Fitting an antibody Fv to a Sphingomonas methyltransferase

The site on this protein-L-isoaspartate O-methyltransferase family protein from Sphingomonas posed a mixed chemical problem. A binder had to cover a nonpolar, largely helical surface while also accommodating the charged side chains and exposed backbone beside it. All structures and binding effects described here were computed, and none was measured.

Target sequence: MTVQTPIPDFAAARAAMVESQLRPQGVTDPAVLDAMGSVPREKFLPPRTRPLAYVDRAVLMGDGRFLPAPAVLGSLLTQMMP

Starting Fv: VH: QVQLVQSGAEVKKPGSSVKVSCKASGGTFSLYTISWVRQAPGQGLEWMGSIFILIAFTNYAQKFQGRVTITADESTSTAYMELSSLRSEDTAVYYCARLRNSILAHWGQGTLVTVSS VL: DIQMTQSPSSVSASVGDRVTITCRASQGISIHLNWYQQKPGKAPKLLIYAADKLESGVPSRFSGSGSGTDFTLTISSLQPEDFATYYCQQNYDDYTFGQGTKVEIK

Modelled complex:
């Protein structure tokens, strides 16, 4: 029997990512935080891995490539700032 | 500080396309997520889609999928929204807005697009 | 898509009145609800985000409340500059707006 699962609260997970993963790991630039808090990571992922969208590690995408861990991406964006 | 300045009003015929521009200043354009929201005369607001500039990631409202194209040019700090196969019900003011942590916080002045035969 | 339904469609009120506008989501959206003010010929202006958080520069007579499916914007004492149209908007999954509530002079 298949049970229909409610849509996870990705908006809450995204906000928690900023406060619990990015800030504690030194990602504090407001422009980077605004961007990371606006980009829906779950929409990059196939349905099976969407629940992992905001865990602090790389997540396999549908094409065999990885979406970087939030803190890794946040640090890279910070380093790309002039 | 963040300013979004849009292109001028346009009059278009049914079946044609329109491309509205949104020039940004006051921050790091490549890190912006720009949304497009329209408002028909006397009507409410309708989100059309967004672009995260740096990687050109687009997220379109299902209603506009296939008719809207959102792009950006980093060299001119300008985002664009193109709507094709125009109909009279596409007559509206088109706004660009910058997302701040998923919130539509900064808005352009709006661009009136009129579709008439 | 998540539908947002506002009530009332319009309110006729006097300066000093307490005005309450409600917004209902077609499904639970937790606290992911924002309020905007729009005056004729102008872009919308953010008032409240995350259901109850006041945007910087917005007067404290504006307040928001609610979670889940039912949300309220309150203007505790209406001022002349508050005659406008008010929209709720969810950002739980993409973005959708309520149809608007016009607040006009009695």

Numbering is sequential along each chain. Antibody residues are marked HC (heavy chain) or LC (light chain), and unmarked residues belong to the target. Each design was compared with the parent sequence, the best one up to that point.

In the starting model, HC L31 and the CDR-H2 loop covered nonpolar residues including V39, F44, L77 and M81. CDR-H3 ran along the helical stretch from D34 to S38, while the light chain reached I7, D9 and K43.

1. HC N101→S was predicted to be tolerated, with no real gain, and the parent sequence stayed. This CDR-H3 residue used its main chain to hydrogen-bond with S38 and the backbone of D34. Serine kept those bonds, which suggested that the asparagine amide had contributed little.

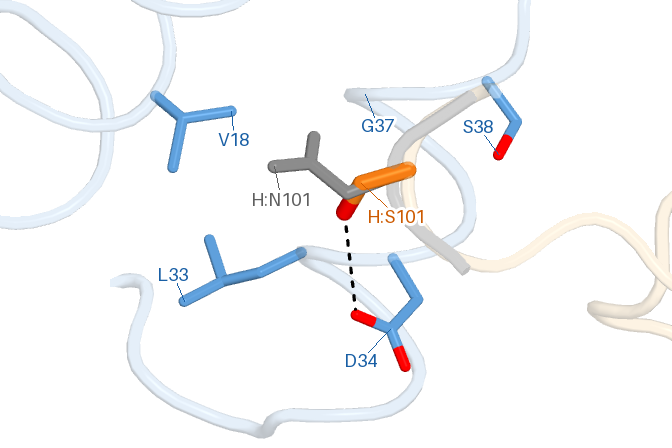
HC N101→S beside target D34, G37 and S38, with the old side chain gray, the new one orange and target residues blue. Only one of the repeated predictions is pictured each time, with dashes for its possible hydrogen bonds; the description keeps to bonds found in a majority of the models.

2. The combination of HC L31→I, HC L99→E, HC S102→Y and LC D94→E was predicted to be severely damaging and was dropped. The variant could not be placed reliably on the target, so its contacts were unknown. In the parent sequence, HC L31 filled a nonpolar patch, HC L99 rested against S38, HC S102 hydrogen-bonded to G37 and S38, and LC D94 paired with K43. A tyrosine might have been too bulky so near the helix backbone, but no single change could be blamed.

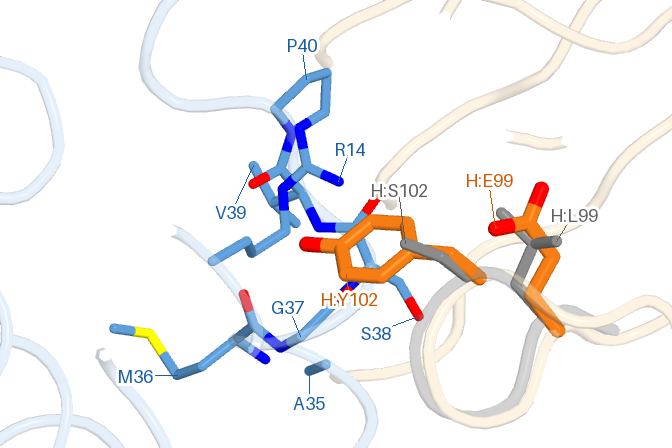
HC S102→Y and HC L99→E laid onto the earlier design's pose, near target G37, S38 and V39.

3. With HC R100→T, predicted binding was essentially unchanged, and arginine was retained. It had leaned against D34 without forming a salt bridge, and threonine made the same kind of contact. The positive charge apparently did little here, despite the nearby acid.

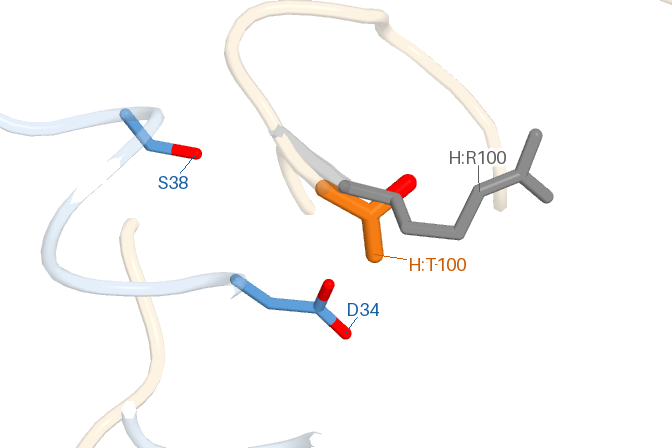
HC R100→T with target D34 and S38.

4. A design carrying HC R98→K, HC L99→S, HC R100→K and LC Y92→A ranked level with the parent sequence and was not adopted. The salt bridge from HC R98 to D34 disappeared, and all three new CDR-H3 side chains only grazed the target. In CDR-L3, alanine gave up the tyrosine's packing against I7 and D9 and its hydrogen bond to the I7 backbone. So much loss at no apparent cost suggested that these contacts were secondary.

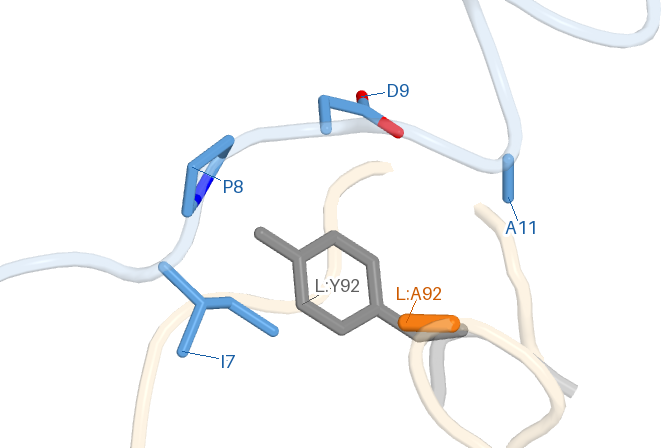
LC Y92→A with target I7, P8, D9 and A11.

5. HC R100→H made no appreciable difference to predicted binding and was set aside. Histidine kept the contact with D34 and added a hydrogen bond to it, as did the main chain of HC N101. A new bond to an exposed carboxylate often just replaces one to water, which may be why nothing was gained.

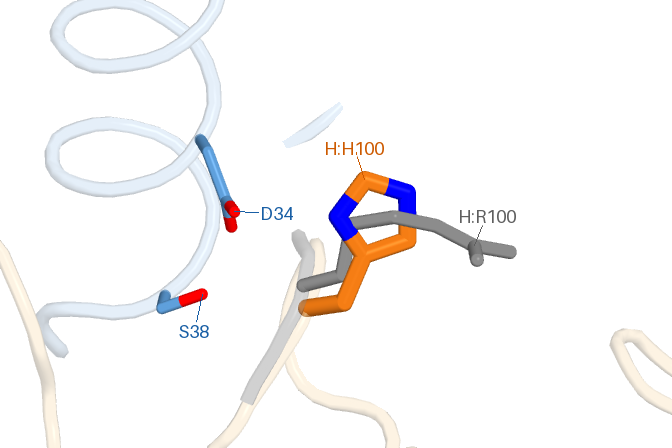
HC R100→H with target D34 and S38.

6. HC L54→H was predicted to strengthen binding, and this design became the parent sequence. Leucine, in CDR-H2, had touched M80, whereas histidine lay against A35 and L77. Its neighbours shifted too: HC F52 left A35 for S38, P40 and F44, HC I55 lost F44, and HC F57 lost P40. The flat imidazole made no evident hydrogen bond, so the benefit probably came from its shape and the reseating of the loop.

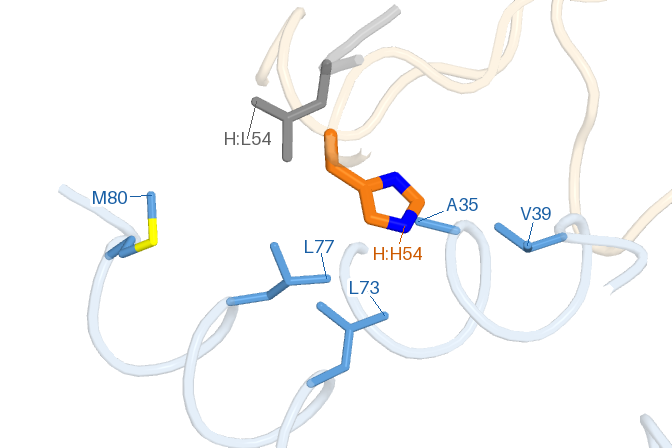
HC L54→H among target A35, V39, L73, L77 and M80.

7. The design with HC F57→L ranked higher still and was carried forward. Phenylalanine had contacted F44, M61 and R65, while leucine kept F44 and M61 and withdrew from R65. A smaller aliphatic group may have fitted this nonpolar spot more comfortably, although the contacts alone did not account for the improvement.

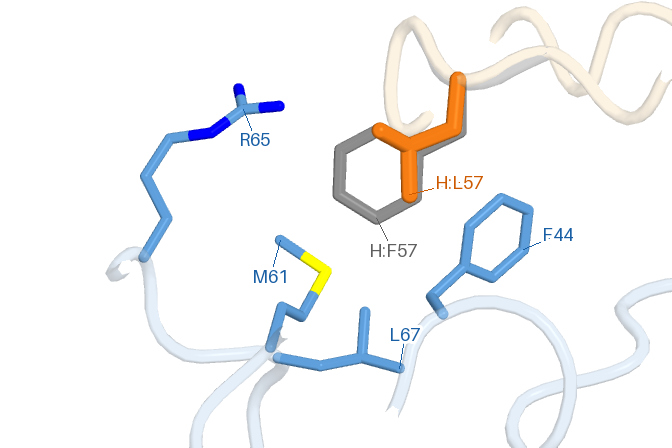
HC F57→L with target F44, M61, R65 and L67.

8. HC T33→N was predicted to be neutral, leaving the parent sequence in place. Threonine, in CDR-H1, had scarcely reached S38. Asparagine settled against it and hydrogen-bonded to the A35 backbone. Meanwhile LC H32 lost its bond to D9, and LC I2 and LC Y92 lost packing with I7, so gains and losses may have cancelled.

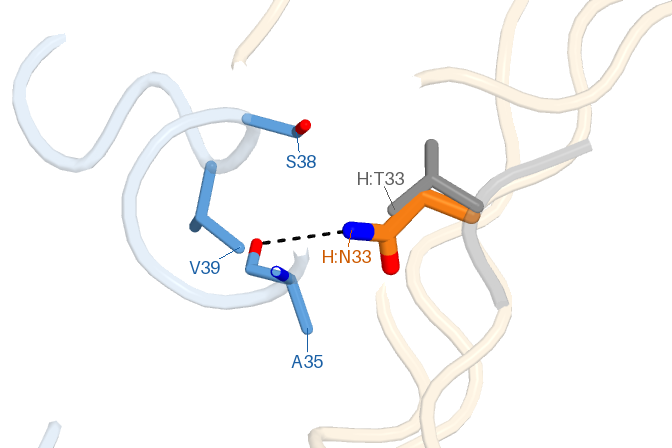
HC T33→N with target A35, S38 and V39.

9. Shortening a CDR-H2 side chain with HC I55→V was predicted to be tolerated but brought no advantage, so isoleucine stayed. It had spanned V39, L67 and L73, of which valine reached only L67. The extra reach into this hydrophobic cluster seemed dispensable.

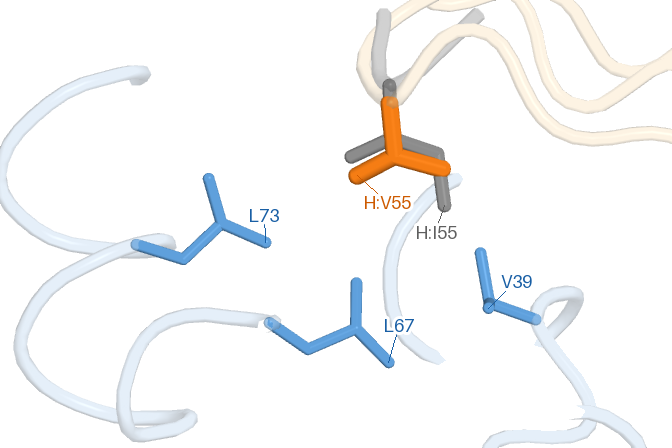
HC I55→V with target V39, L67 and L73.

10. The HC T33→Y design was predicted to bind much more weakly and was rejected. Tyrosine lay across S38, V39 and P40, covering far more than threonine had. However, HC F52 lost S38 and P40 and moved toward A35 and L77, HC H54 picked up M80, and HC L31 lost A35. The ring appeared to compete with HC F52 for space, a problem that the smaller threonine and asparagine would avoid.

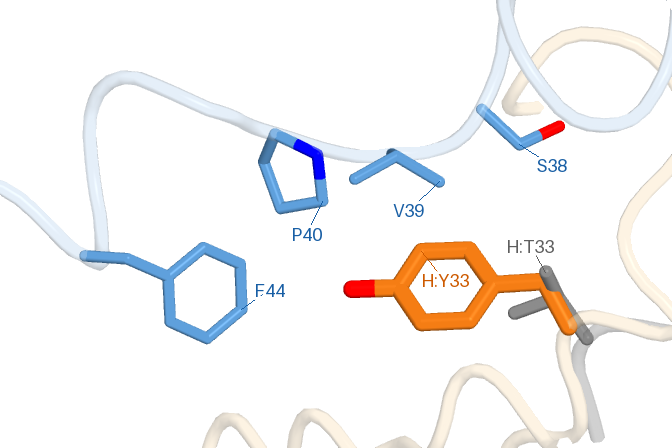
HC T33→Y with target S38, V39, P40 and F44.

11. Together, HC L31→M, HC F52→R, HC L99→Y and LC Y92→D ranked far lower, and none was kept. No trustworthy binding geometry emerged. The changes replaced the leucine on the A31–V32–L77–M81 patch, the phenylalanine over V39, P40 and F44, the leucine beside S38 and the tyrosine along I7 to D9. Arginine on a nonpolar surface and aspartate near D9 were both plausible liabilities, but their effects could not be separated from the rest.

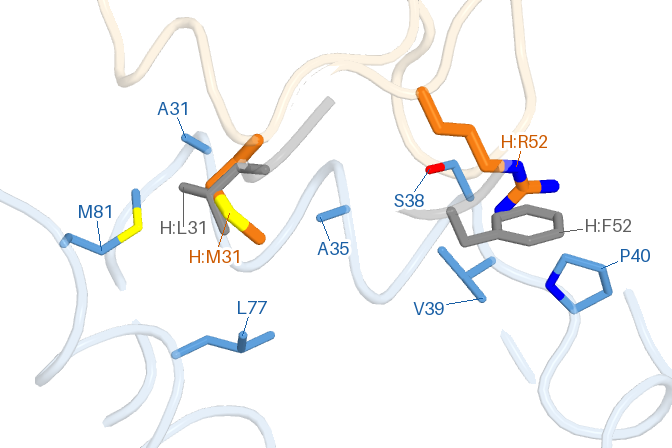
HC L31→M and HC F52→R with target A31, V39, P40, L77 and M81.

12. LC D94→E left predicted binding about where it was, and aspartate was retained. Glutamate preserved the salt bridge from CDR-L3 to K43 and added some packing against the lysine, whose flexibility presumably accommodated either acid. This change alone was therefore unlikely to explain the result of design 2.

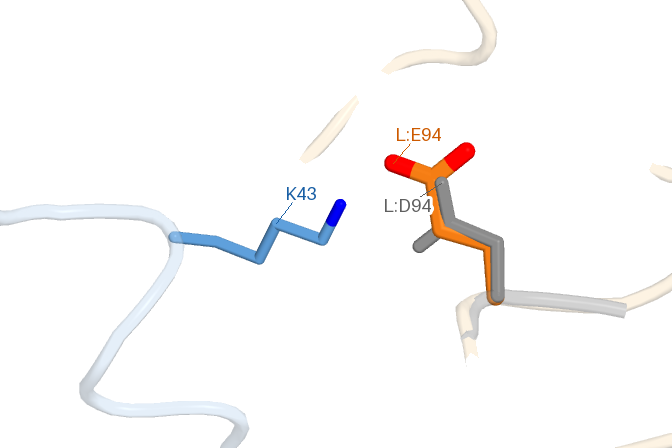
LC D94→E with target K43.

13. For LC Q27→M, the ranking hardly moved, and the parent sequence stood. Methionine extended this CDR-L1 contact from I7 to P6. At the same time, LC I2 lost I7, and LC Y92 lost its packing and hydrogen bond with P8. Contacts along the target's N-terminal loop seemed merely to have been redistributed.

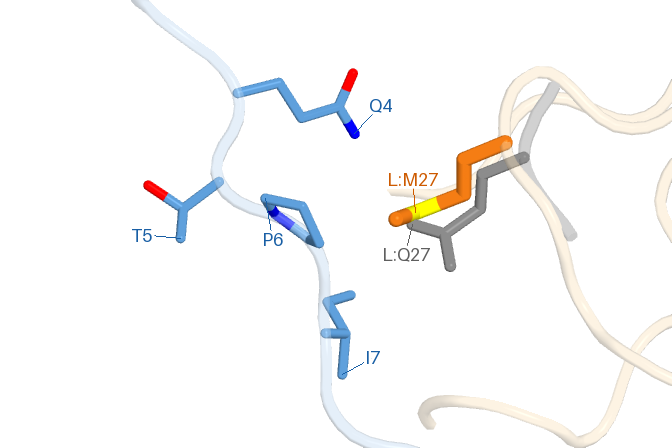
LC Q27→M with target Q4, T5, P6 and I7.

14. HC R98→L was predicted to be tolerated, without enough effect to be adopted. Although the arginine had formed a salt bridge with D34 at the start, it only brushed that residue in the current parent sequence. Leucine made no persistent target contact, and LC H32 lost its bond to D9. As in design 4, the arginine appeared expendable.

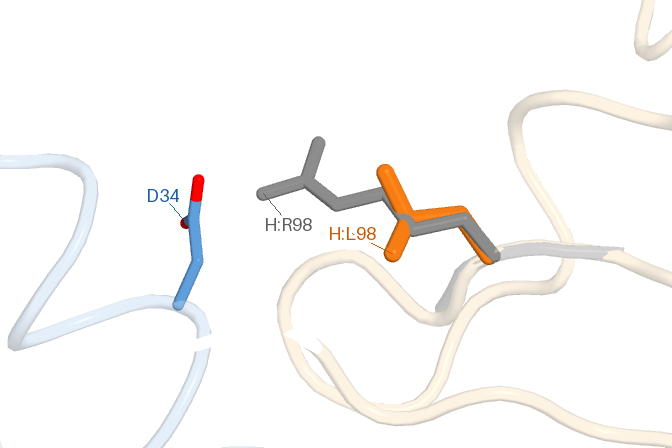
HC R98→L with target D34.

15. Combining HC L57→F, HC T58→S, HC N59→A and LC Q27→D was predicted to weaken binding sharply, and the design was discarded. The restored phenylalanine still met F44 and M61, but the other new residues no longer reached F44, K43 and I7, respectively. HC H54 lost L73, and the light chain lost further packing at I7 and P8. A new main-chain bond from HC A56 to R65 evidently did not compensate. Reversing design 7 probably contributed, though the shares of the four changes were unresolved.

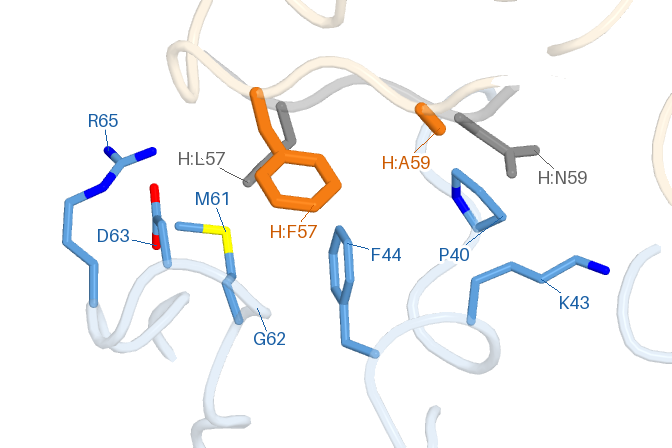
HC L57→F and HC N59→A with target K43, F44, M61 and R65.

16. The set of HC S30→I, HC T33→N, HC N101→F and LC N91→R was predicted to be advantageous, and all four entered the parent sequence. HC F101 laid its ring against L33, D34 and G37 while still bonding to D34 and S38 through its main chain. HC N33 again bonded to the A35 backbone, and HC I30 lightly touched M80. LC R91 sat near R14, normally an unfavorable pairing of like charges, while HC S102 gained a hydrogen bond to R14. Some contacts with L73, I7 and P8 were lost. Added nonpolar burial at HC 101 was an attractive explanation, but only HC T33→N had been tried alone, and it had been neutral.

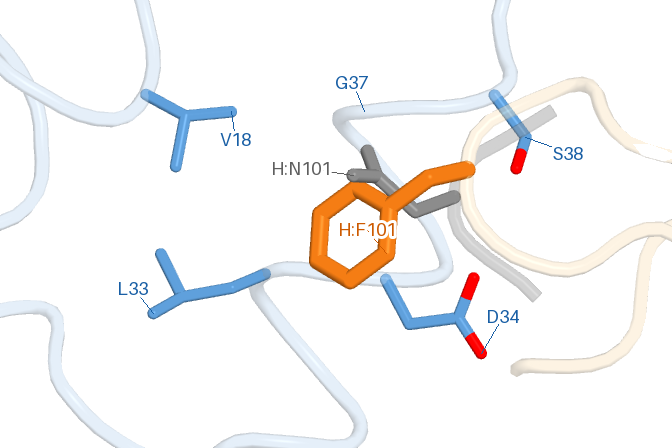
HC N101→F with target V18, L33, D34, G37 and S38.

17. HC F101→M ranked alongside the new parent sequence, which kept its phenylalanine. Methionine exchanged L33 for V18 while maintaining contact with D34 and G37 and the main-chain hydrogen bonds. Nearby, HC R100 gained contact with D34 and HC R98 lost its salt bridge, and LC Y92 lost its bond to the D9 backbone. An aromatic ring did not seem necessary here.

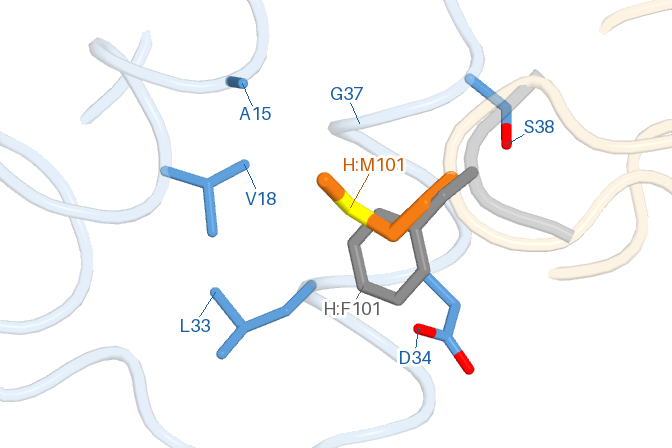
HC F101→M with target V18, L33, D34, G37 and S38.

18. HC F52→Y was predicted to bind about as tightly as the parent sequence and was not taken up. Tyrosine covered V39, P40 and F44 as phenylalanine had, and also touched S38. The hydroxyl found no evident hydrogen-bond partner on the target, so the shared ring probably did the work.

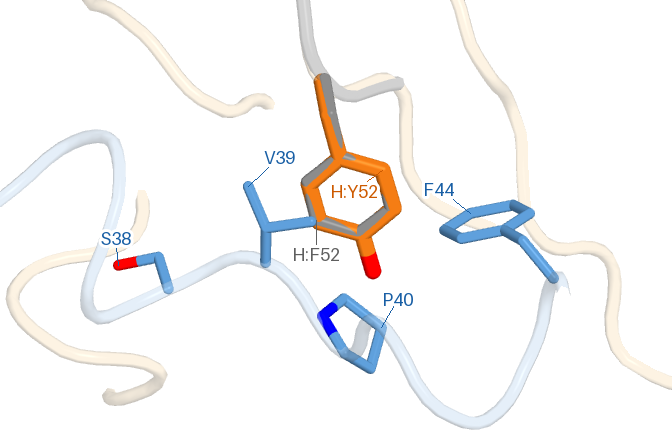
HC F52→Y with target S38, V39, P40 and F44.

Design 16 was the best overall and ranked far higher than the starting Fv, with a confidently modelled interface. It carried HC S30→I, HC T33→N, HC L54→H, HC F57→L, HC N101→F and LC N91→R.

Final Fv: VH: QVQLVQSGAEVKKPGSSVKVSCKASGGTFILYNISWVRQAPGQGLEWMGSIFIHIALTNYAQKFQGRVTITADESTSTAYMELSSLRSEDTAVYYCARLRFSILAHWGQGTLVTVSS VL: DIQMTQSPSSVSASVGDRVTITCRASQGISIHLNWYQQKPGKAPKLLIYAADKLESGVPSRFSGSGSGTDFTLTISSLQPEDFATYYCQQRYDDYTFGQGTKVEIK

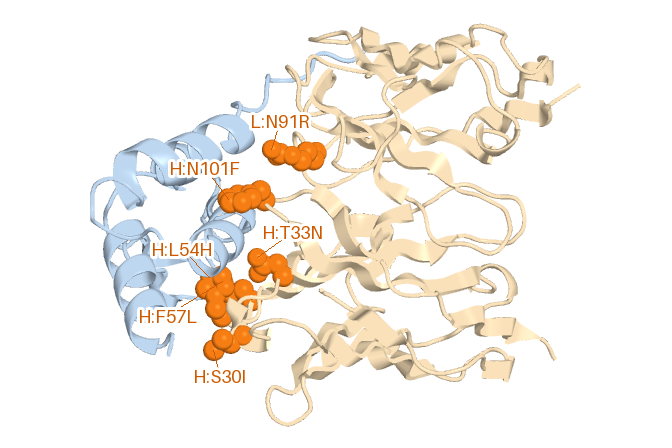
The whole final complex, with the target pale blue, the binder pale orange and side chains that differ from the start shown as orange spheres.

The predictions favored a close heavy-chain fit over the target's nonpolar surface. The clearest preferences were for histidine at HC 54, against A35, L73 and L77, and for leucine over phenylalanine at HC 57, against F44 and M61. Either phenylalanine or tyrosine at HC 52 covered V39, P40 and F44, with a compact threonine or asparagine nearby at HC 33. HC L31 occupied the patch around A31, V32, L77 and M81, although it was never varied alone.

Along D34 to S38, the favored models kept main-chain hydrogen bonds from CDR-H3, with phenylalanine or methionine at HC 101 and serine at HC 102. Either acid at LC 94 served K43. HC 98 and HC 100 accepted varied side chains, and an extra hydrogen bond to D34 brought no predicted gain.

The predictions argued most directly against a bulky ring at HC 33. Less certainly, because these came only in combinations, they argued against arginine at HC 52, tyrosine at HC 102 and trimming HC 58 and HC 59. Overall, they favored side chains that fitted without crowding their neighbours over those that simply touched more of the target.